Client: The target is a DUF3305 domain-containing protein from Betaproteobacteria, possibly one domain of it, and the binder is a 74-residue minibinder.

Target sequence: MPATRISVSVEFERLAVASRWVDARWQPSRVSYVDRDPADADESAAERIDAAGALERWRFPGQTIEMHPSEAEGYYLNLNSPDPRSFVMWRRRDDPDAEPAVYPVVVTLSYNQAARMMDGGEQVDSVPLDPDLRAMLEPYVAVHYKPEPRRKHKRNDPFADGAFVRDRHGDGKARG

Starting binder sequence: MDRLLEEFRRRLEDLRLDYSPDDPREQLRRFLQLFFSFKREMGGDPEERRELHRLFRQFWRRHFGRFFYDRFAR

Here is the predicted structure of the unmutated complex.
């Protein structure tokens, strides 16, 4: 059976900048599979693993991807892209003296979940999909993704209102 | 930089004009890949990052949001 929880580490880069707006730019840079039972908590603190000039790398070792069958379409879109990704939702700490100043909140392999989180106002960035994570994602999609036949339509502009789906909400008990 | 945001808008228009009605999910994937590529290239200016996210949400809600909300509202 495909795994439902996957242990990972998340890396961030911090680039110090000469800017009147901010002192540093933070972004996720890597998500790596960790061969550890997800039930074995890793509460290790974030650690700076590299520093060169204006650039630092920070690792958060105790992260988990939770796989959900309801996200199977988002996983499928990811696998079918020419450049599959891992998506990291992250936040800045409230404490201005915090080191590191950021932390990961959710790691997902689903395009759909990433898009919903961004629509909700969260910061989400993508990094390349680790080969080991890809190897775990493939059988998960094979089990849980159930493709539906493509609907036929004659619309010429997909960005017109209602091009992809019915845009009428609450149209009686009609299908959504 | 305003120039990066203008280039993003230009690339969004190219994406809209290159639409294939036979594969609406591919269009979504292209949009998200485009957005993440520009977000990675953005500098540290918080106002530019907020504007990029605003453009994302505007475009998403206009063109894709109903598609996903309808599928999940069963």
């Amino acid at each position: 059976m495909p795994a439902t929880r996957i242990s990972v580490s998340v890396e961030f880069e911090r680039l110090a900048v000469a800017s009147r707006w901010v002192d540093a730019r933070w972004q996720p840079s890597r998500v790596s599979y960790v061969d550890r039972d997800p039930a074995d908590a890793d509460e290790s603190a974030a650690e700076r693993i590299d520093a060169a000039g204006a650039l630092e790398r920070w690792r958060f070792p105790g992260q988990t991807i939770e796989m959900h069958p309801s996200e199977a379409e988002g996983y499928y879109l990811n696998l079918n892209s020419p450049d599959p990704r891992s998506f990291v939702m992250w936040r800045r700490r409230d404490d201005p003296d915090a080191e590191p100043a950021v932390y990961p909140v959710v790691v997902t392999l689903s395009y759909n979940q990433a898009a919903r989180m961004m629509d909700g106002g969260e910061q989400v960035d993508s990094v390349p999909l680790d080969p080991d994570l890809r190897a775990m994602l493939e059988p998960y999609v094979a089990v849980h993704y159930k493709p539906e036949p493509r609907r036929k339509h004659k619309r010429n502009d997909p960005f017109a209102d209602g091009a992809f789906v019915r845009d009428r909400h609450g149209d009686g008990k009609a299908r959504g | 930089m305003d120039r990066l945001l203008e280039e993003f808008r230009r690339r969004l228009e190219d994406l809209r004009l290159d639409y294939s009605p036979d594969d609406p999910r591919e269009q979504l994937r292209r949009f998200l890949q485009l957005f993440f590529s520009f977000k990675r290239e953005m500098g540290g200016d918080p106002e530019e990052r907020r504007e990029l996210h605003r453009l994302f949400r505007q475009f998403w809600r206009r063109h894709f949001g109903r598609f996903f909300y309808d599928r999940f509202a069963r």

Every structure here is modelled, and every verdict on binding is a prediction drawn from the modelled interface, not a measurement. The first mutant carries two swaps, Asp22 to Glu and Trp60 to Tyr. In the parent sequence, meaning the best design so far, what do those residues touch, and what changes?

Consultant: Asp22, in a loop, makes a hydrogen bond through its backbone to the target's Arg150. Trp60, on the binder's third helix, packs against the target's Ala115 and Asp119. The double mutant is predicted to bind more tightly, so it becomes the parent sequence. Glu22 has no lasting contact, while Tyr60 keeps both of Trp60's neighbors. The pose shifts, and the binder's Arg57 gains a salt bridge with the target's Asp119. Tyrosine is smaller than tryptophan but still aromatic, which may be why the packing survives. The two swaps came together, so neither can take the credit.

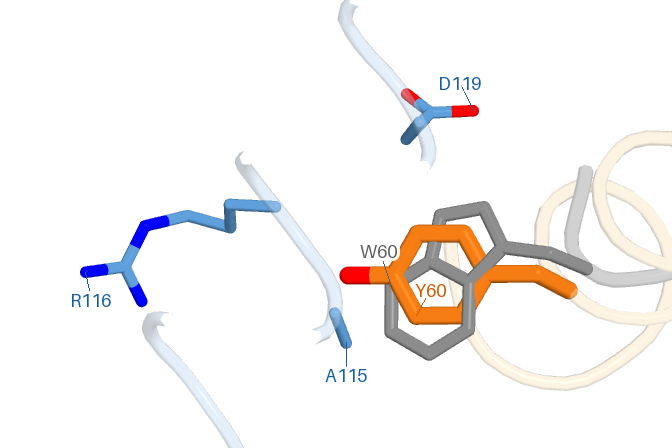
Trp60 to Tyr, with the old side chain in gray, the new one in orange, and the target's Ala115, Arg116 and Asp119 in blue. Only one of the repeated predictions is pictured each time, with dashes for its possible hydrogen bonds; the text goes by what most predictions agree on, which may be fewer bonds.

Client: Next is Met42 to Ile, in the loop after the second helix. What does Met42 do there?

Consultant: Its backbone hydrogen-bonds to the target's Arg25; its side chain has no listed role. This mutant is predicted to bind about as tightly as the parent sequence, which stays in place. Ile42 loses the backbone bond, and nearby contacts reshuffle: the binder's Phe36 leaves the target's Met118 and packs on Ala114 instead. The losses and gains probably offset each other.

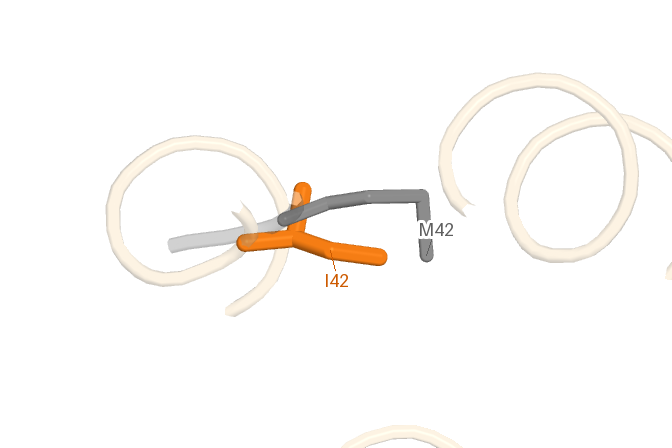
Met42 to Ile, with no target residue close enough to be drawn.

Client: What about Arg71 to His, near the binder's C-terminal end?

Consultant: Arg71 forms a salt bridge with the target's Glu73. Swapping it leaves the predicted binding essentially unchanged, and the parent sequence is kept. His71 reaches nothing steadily, and the pose moves. Histidine is mostly uncharged at neutral pH, so losing the charge pair makes sense. That the loss costs so little suggests this salt bridge contributes little.

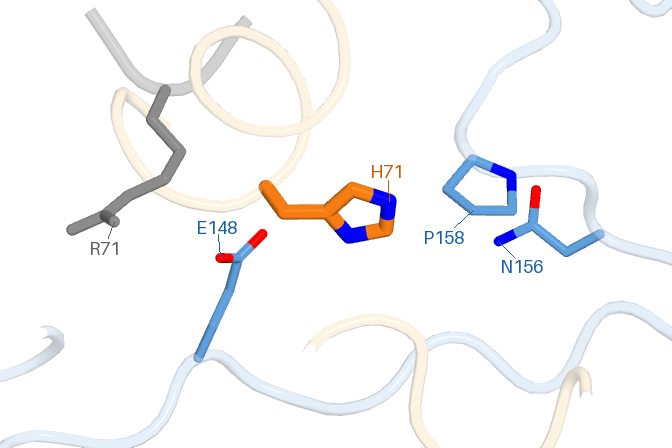
Arg71 to His, with the old binder laid onto the new pose and the target's Glu148, Asn156 and Pro158 drawn.

Client: The following mutant has a single swap on the third helix, Phe56 to Lys. What surrounds Phe56?

Consultant: It packs on the target's Met118 and Asp119. With lysine there, the design is predicted to bind much more weakly, so the swap is dropped. The model no longer places the binder with any confidence, which means there are no new contacts to interpret. A likely reason is that lysine puts a charge where a greasy aromatic ring had been resting against Met118.

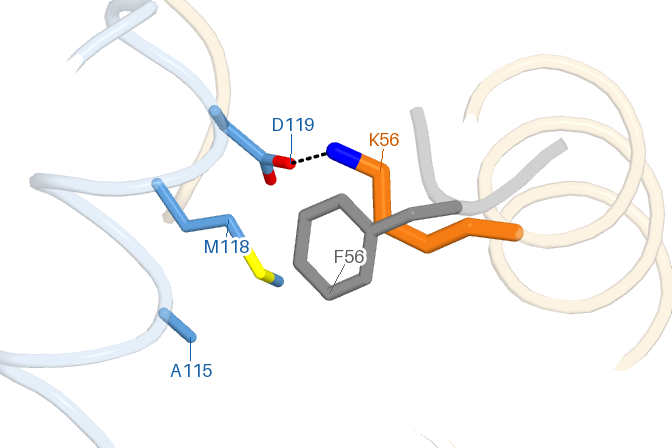
Phe56 to Lys, with the target's Ala115, Met118 and Asp119.

Client: Back to the loop, then: Glu22 to Ser. Is Glu22 doing anything in the parent sequence?

Consultant: Nothing steady against the target. The serine mutant is predicted to bind about equally well, and the parent sequence carries on. Ser22 makes no lasting contact either. Elsewhere, the binder's Lys39 gains a salt bridge with the target's Asp125, while Gln27 stops packing on Phe159. Position 22 seems to tolerate a change of both size and charge.

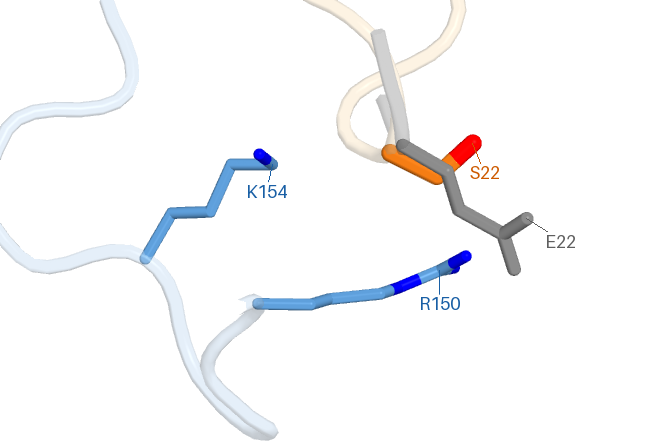
Glu22 to Ser, with the target's Arg150 and Lys154.

Client: Now a pair: Gln27 to Lys on the second helix and Arg62 to Ala on the third. What do the old residues contact?

Consultant: Gln27 packs on the target's Phe159, and Arg62 on its Ala163. Together the swaps bring no real change in predicted binding, so neither is carried forward. Lys27 loses Phe159, whereas the much smaller Ala62 still packs on Ala163. The binder's Arg25 also gives up its salt bridge with the target's Glu73, and Lys39 picks up one with Asp125. With losses and gains mixed like this, the contacts don't show what either swap does alone.

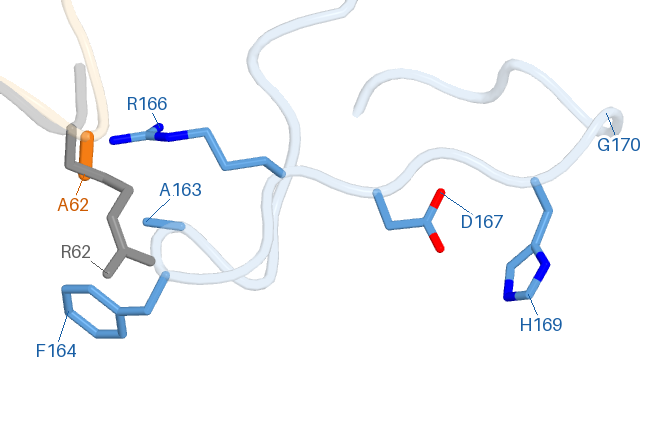
Arg62 to Ala, with the target's Ala163, Phe164, Arg166, Asp167, His169 and Gly170.

Client: Another pair on the third helix: Phe56 to Asn and Phe59 to Lys. Where do these two rings sit?

Consultant: Phe56 lies against the target's Met118 and Asp119, and Phe59 against its Phe159 and Phe164. The double mutant is predicted to bind far more weakly and is set aside. Again the model finds no pose it trusts. Both swaps trade a greasy ring for a polar or charged side chain, a poor match for these neighbors. The result can't be divided between them, though Phe56 to Lys was damaging by itself.

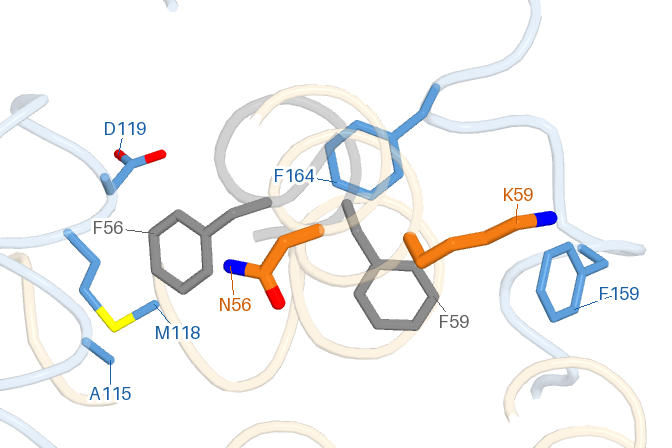
Phe56 to Asn and Phe59 to Lys, with the target's Ala115, Met118, Asp119, Phe159 and Phe164.

Client: Leu32 to Ile keeps the same atoms in a different shape. What does Leu32 touch on the second helix?

Consultant: The target's Tyr111 and Ala115. The isoleucine mutant is predicted to bind more tightly and becomes the new parent sequence. Ile32 holds both neighbors and adds Met118. Nearby, the binder's Leu28 now packs on Asn112, and Gln33 hydrogen-bonds to Ser81. Isoleucine's branch close to the backbone may simply fill this greasy spot better.

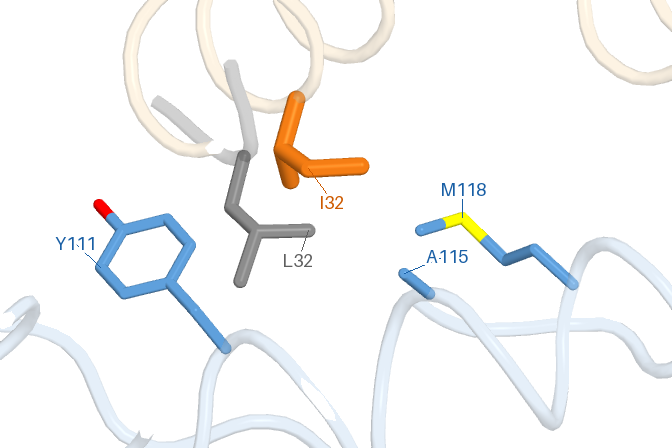
Leu32 to Ile, with the target's Tyr111, Ala115 and Met118.

Client: Then the same position again, in a pair: Arg25 to Lys and Ile32 to Ser. What is at stake?

Consultant: Arg25, on the second helix, packs on the target's Glu73 and Leu77 and pairs its charge with Glu73. Ile32 has the three neighbors just described. This mutant is predicted to bind much more weakly, and the parent sequence stands. Lys25 keeps the salt bridge but loses Leu77; Ser32 keeps only Tyr111. Serine is small and polar, so it probably leaves Ala115 and Met118 poorly covered. That makes it the likelier culprit, although the pair doesn't prove it.

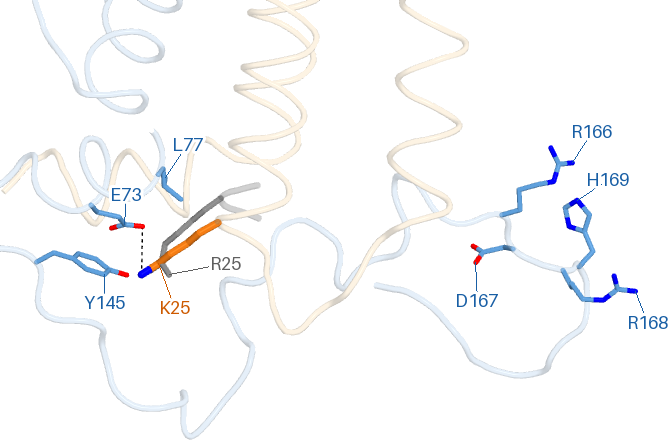
Arg25 to Lys, with the target's Glu73, Leu77, Tyr145, Arg166, Asp167, Arg168 and His169.

Client: Here is Phe35 to Tyr on the second helix, combined with Phe56 to Asn on the third. Do the two rings share a neighbor?

Consultant: Yes, both pack on the target's Met118. The combination is predicted to bind far more weakly, so it goes no further. No trustworthy pose remains. Asparagine can't replace the greasy surface of Phe56, which fits the earlier failures at that position. Tyrosine's added hydroxyl may or may not hurt at 35; this mutant can't say.

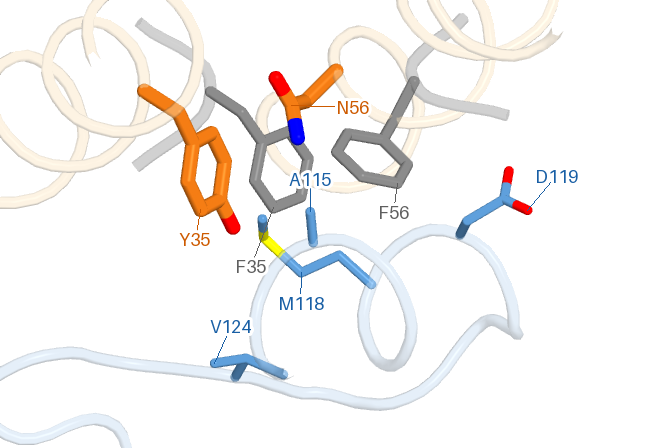
Phe35 to Tyr and Phe56 to Asn, with the target's Ala115, Met118, Asp119 and Val124.

Client: Next, Arg25 to Gly and Gly65 to Lys. One removes a side chain and the other adds one. What do they start with?

Consultant: Arg25 has its salt bridge with the target's Glu73 and its packing on Glu73 and Leu77. Gly65, on the third helix, has no steady contact. This mutant is predicted to bind more tightly and takes over as the parent sequence. Gly25 only grazes Leu77, but Lys65 forms a salt bridge with the target's Asp119. That new pairing of opposite charges may outweigh the one lost at Glu73, though the swaps weren't tested apart.

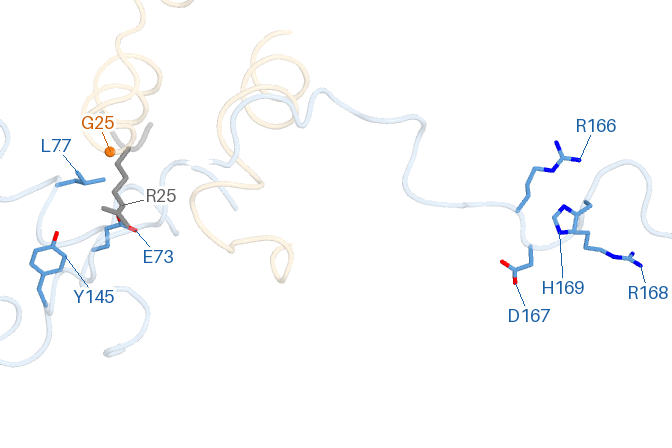
Arg25 to Gly, with the target's Glu73, Leu77, Tyr145, Arg166, Asp167, Arg168 and His169.

Client: And Gln33 to Asp, on the second helix?

Consultant: Gln33 hydrogen-bonds to the target's Tyr111. The aspartate mutant is predicted to bind more tightly, and it is now the parent sequence. Asp33 keeps that hydrogen bond and also packs on Tyr111, even though the shift in pose costs Ile32 its contact with Met118. A short, charged side chain seems to suit the tyrosine's polar hydroxyl.

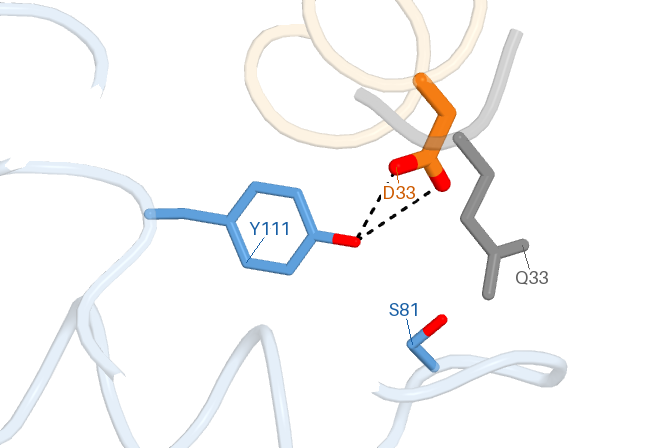
Gln33 to Asp, with the target's Ser81 and Tyr111.

Client: Arg29 to Tyr comes with Gly44 to Leu. What do those positions do beforehand?

Consultant: Arg29, on the second helix, packs on the target's Ser81 and Tyr111. Gly44, in the loop, lightly touches Trp21 and Arg25 of the target. The pair is predicted to bind much more weakly, and both swaps are abandoned. Tyr29 keeps its neighbors and adds Pro82, but Leu44 reaches nothing. Asp33 loses Tyr111 altogether, and the binder's Asp45 comes off Trp21. Leucine's bulk may disturb the loop, but either swap could be to blame.

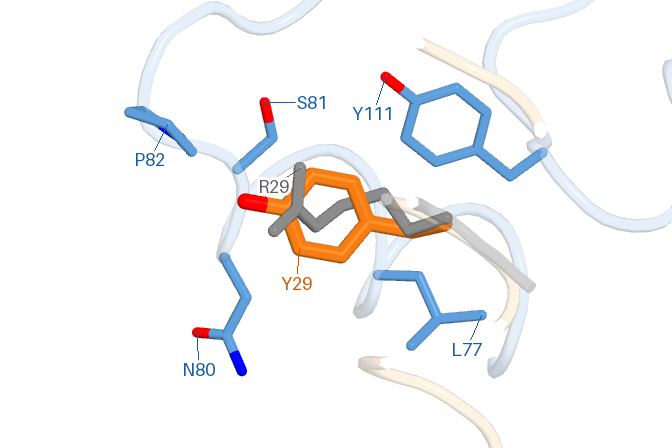
Arg29 to Tyr, with the target's Leu77, Asn80, Ser81, Pro82 and Tyr111.

Client: Does Gly44 to Ser, on its own, help to separate them?

Consultant: Partly. Gly44 has the same light contacts with Trp21 and Arg25. With serine, predicted binding stays level, and the parent sequence is retained. Ser44 lightly touches Ser19 and Val22 as well. So the loop appears to accept a small side chain; whether it would accept leucine alone remains open.

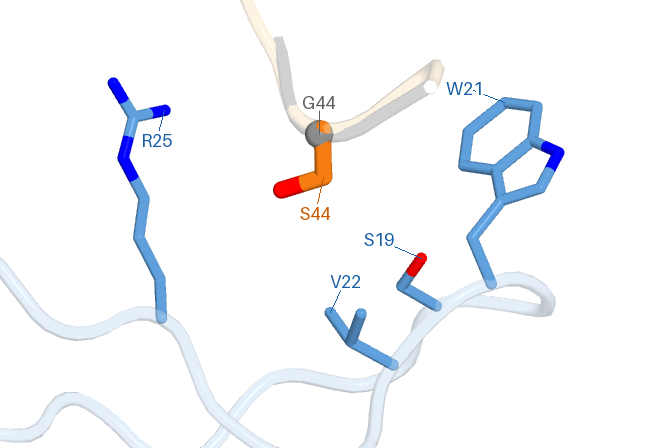
Gly44 to Ser, with the target's Ser19, Trp21, Val22 and Arg25.

Client: Now Arg62 to Lys with Phe72 to Tyr. Do the old residues reach the target?

Consultant: Neither does steadily. The mutant is predicted to bind about as well as before, so the parent sequence holds. Lys62 brushes Ala163 and Phe164, and Tyr72 brushes Ser70. Both swaps are conservative, one keeping the positive charge and the other the ring, and such faint contacts probably add little.

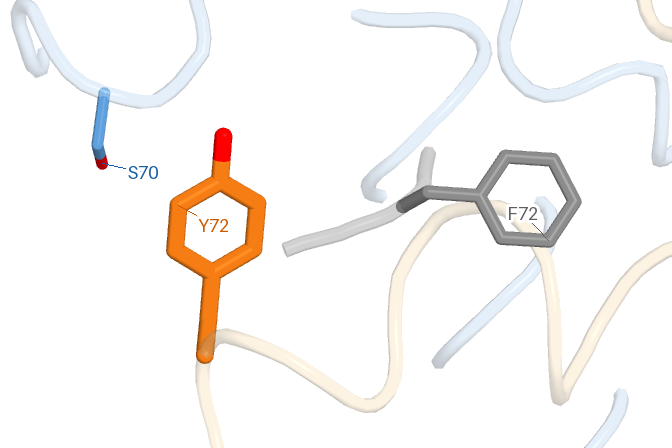
Phe72 to Tyr, with the old binder laid onto the new pose and the target's Ser70 drawn.

Client: What of Arg74 to Lys, at the very end of the chain?

Consultant: Arg74 has no steady target contact. The swap makes no meaningful difference to predicted binding and isn't kept. Lys74 finds no partner either. The charge is the same and nothing is within reach, so a flat result is unsurprising.

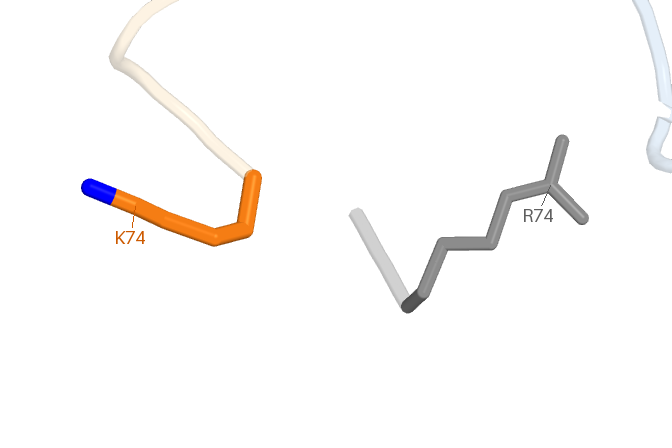
Arg74 to Lys, with the old binder laid onto the new pose and no target residue close enough to be drawn.

Client: Arg30 to Glu reverses a charge on the second helix. Does Arg30 face the target?

Consultant: It makes no steady contact with it. Predicted binding is much the same after the swap, and the parent sequence remains. Glu30 is also without a partner. Although the neighboring Arg29 gains hydrogen bonds to the backbone of the target's Leu77 and Asn80, the prediction doesn't improve, and the contacts don't explain why.

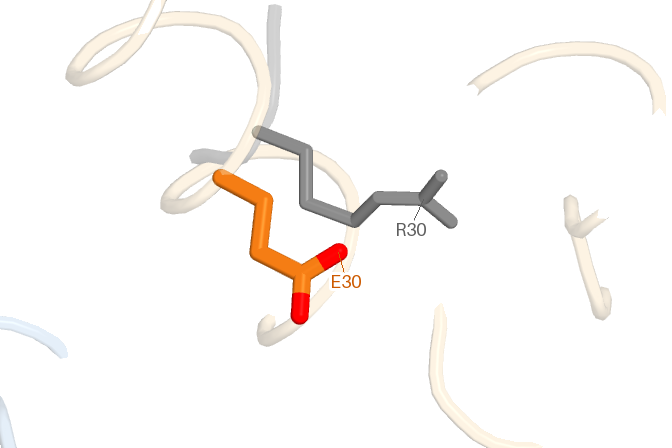
Arg30 to Glu, with no target residue close enough to be drawn.

Client: Then Ser37 to Glu together with Phe72 to Tyr. What do they touch?

Consultant: Neither Ser37, on the second helix, nor Phe72, near the chain's end, has a steady contact. Together they leave predicted binding about where it was, so neither is adopted. Glu37 stays free of the target. Tyr72 now packs on the target's Arg116, while Asp45 loses Trp21. One contact gained for one lost may explain the balance.

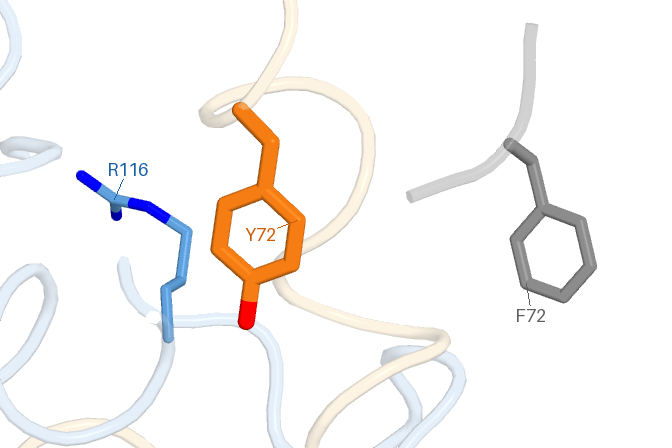
Phe72 to Tyr, with the old binder laid onto the new pose and the target's Arg116 drawn.

Client: Which sequence is the best overall, and how does it compare with the start?

Consultant: It is the one that arose with Gln33 to Asp. It carries Glu22, Gly25, Ile32, Asp33, Tyr60 and Lys65, and it is predicted to bind much more tightly than the starting design.

Final binder sequence: MDRLLEEFRRRLEDLRLDYSPEDPGEQLRRFIDLFFSFKREMGGDPEERRELHRLFRQFYRRHFKRFFYDRFAR

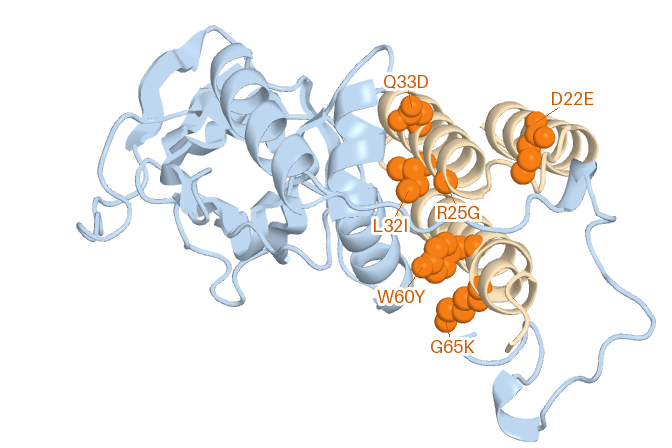
The whole final complex, with the target in pale blue, the binder in pale orange, and the side chains that differ from the start as orange spheres.

Client: So what does this target want from a binder?

Consultant: The predictions favor a greasy core flanked by well-placed charges. The core forms around the target's Tyr111, Ala115 and Met118. Phe56 is its clearest requirement: lysine alone ruins the prediction, and asparagine fails in both pairs that include it. Position 32 favors a branched, greasy side chain, with isoleucine ahead of leucine and serine probably too small and polar. Phe35 and Phe36 also pack here, but Phe35 was changed only alongside Phe56, and Phe36 never was.

Around that core, the target's Asp119 attracts positive charge. Arg57, Arg61 and Lys65 gather there, beside the aromatic Tyr60, and Lys39 pairs with Asp125. Asp33 suits Tyr111. Arg29 is worth keeping for now, since its only replacement failed in a pair.

Other positions look forgiving. Changes at 22, 30, 42, 71 and 74 hardly matter in the predictions, nor does serine at 44. The salt bridge from position 25 to Glu73 also seems dispensable, at least when Lys65 is added. What the predictions warn against most clearly is putting a polar or charged side chain where a greasy one covers Met118.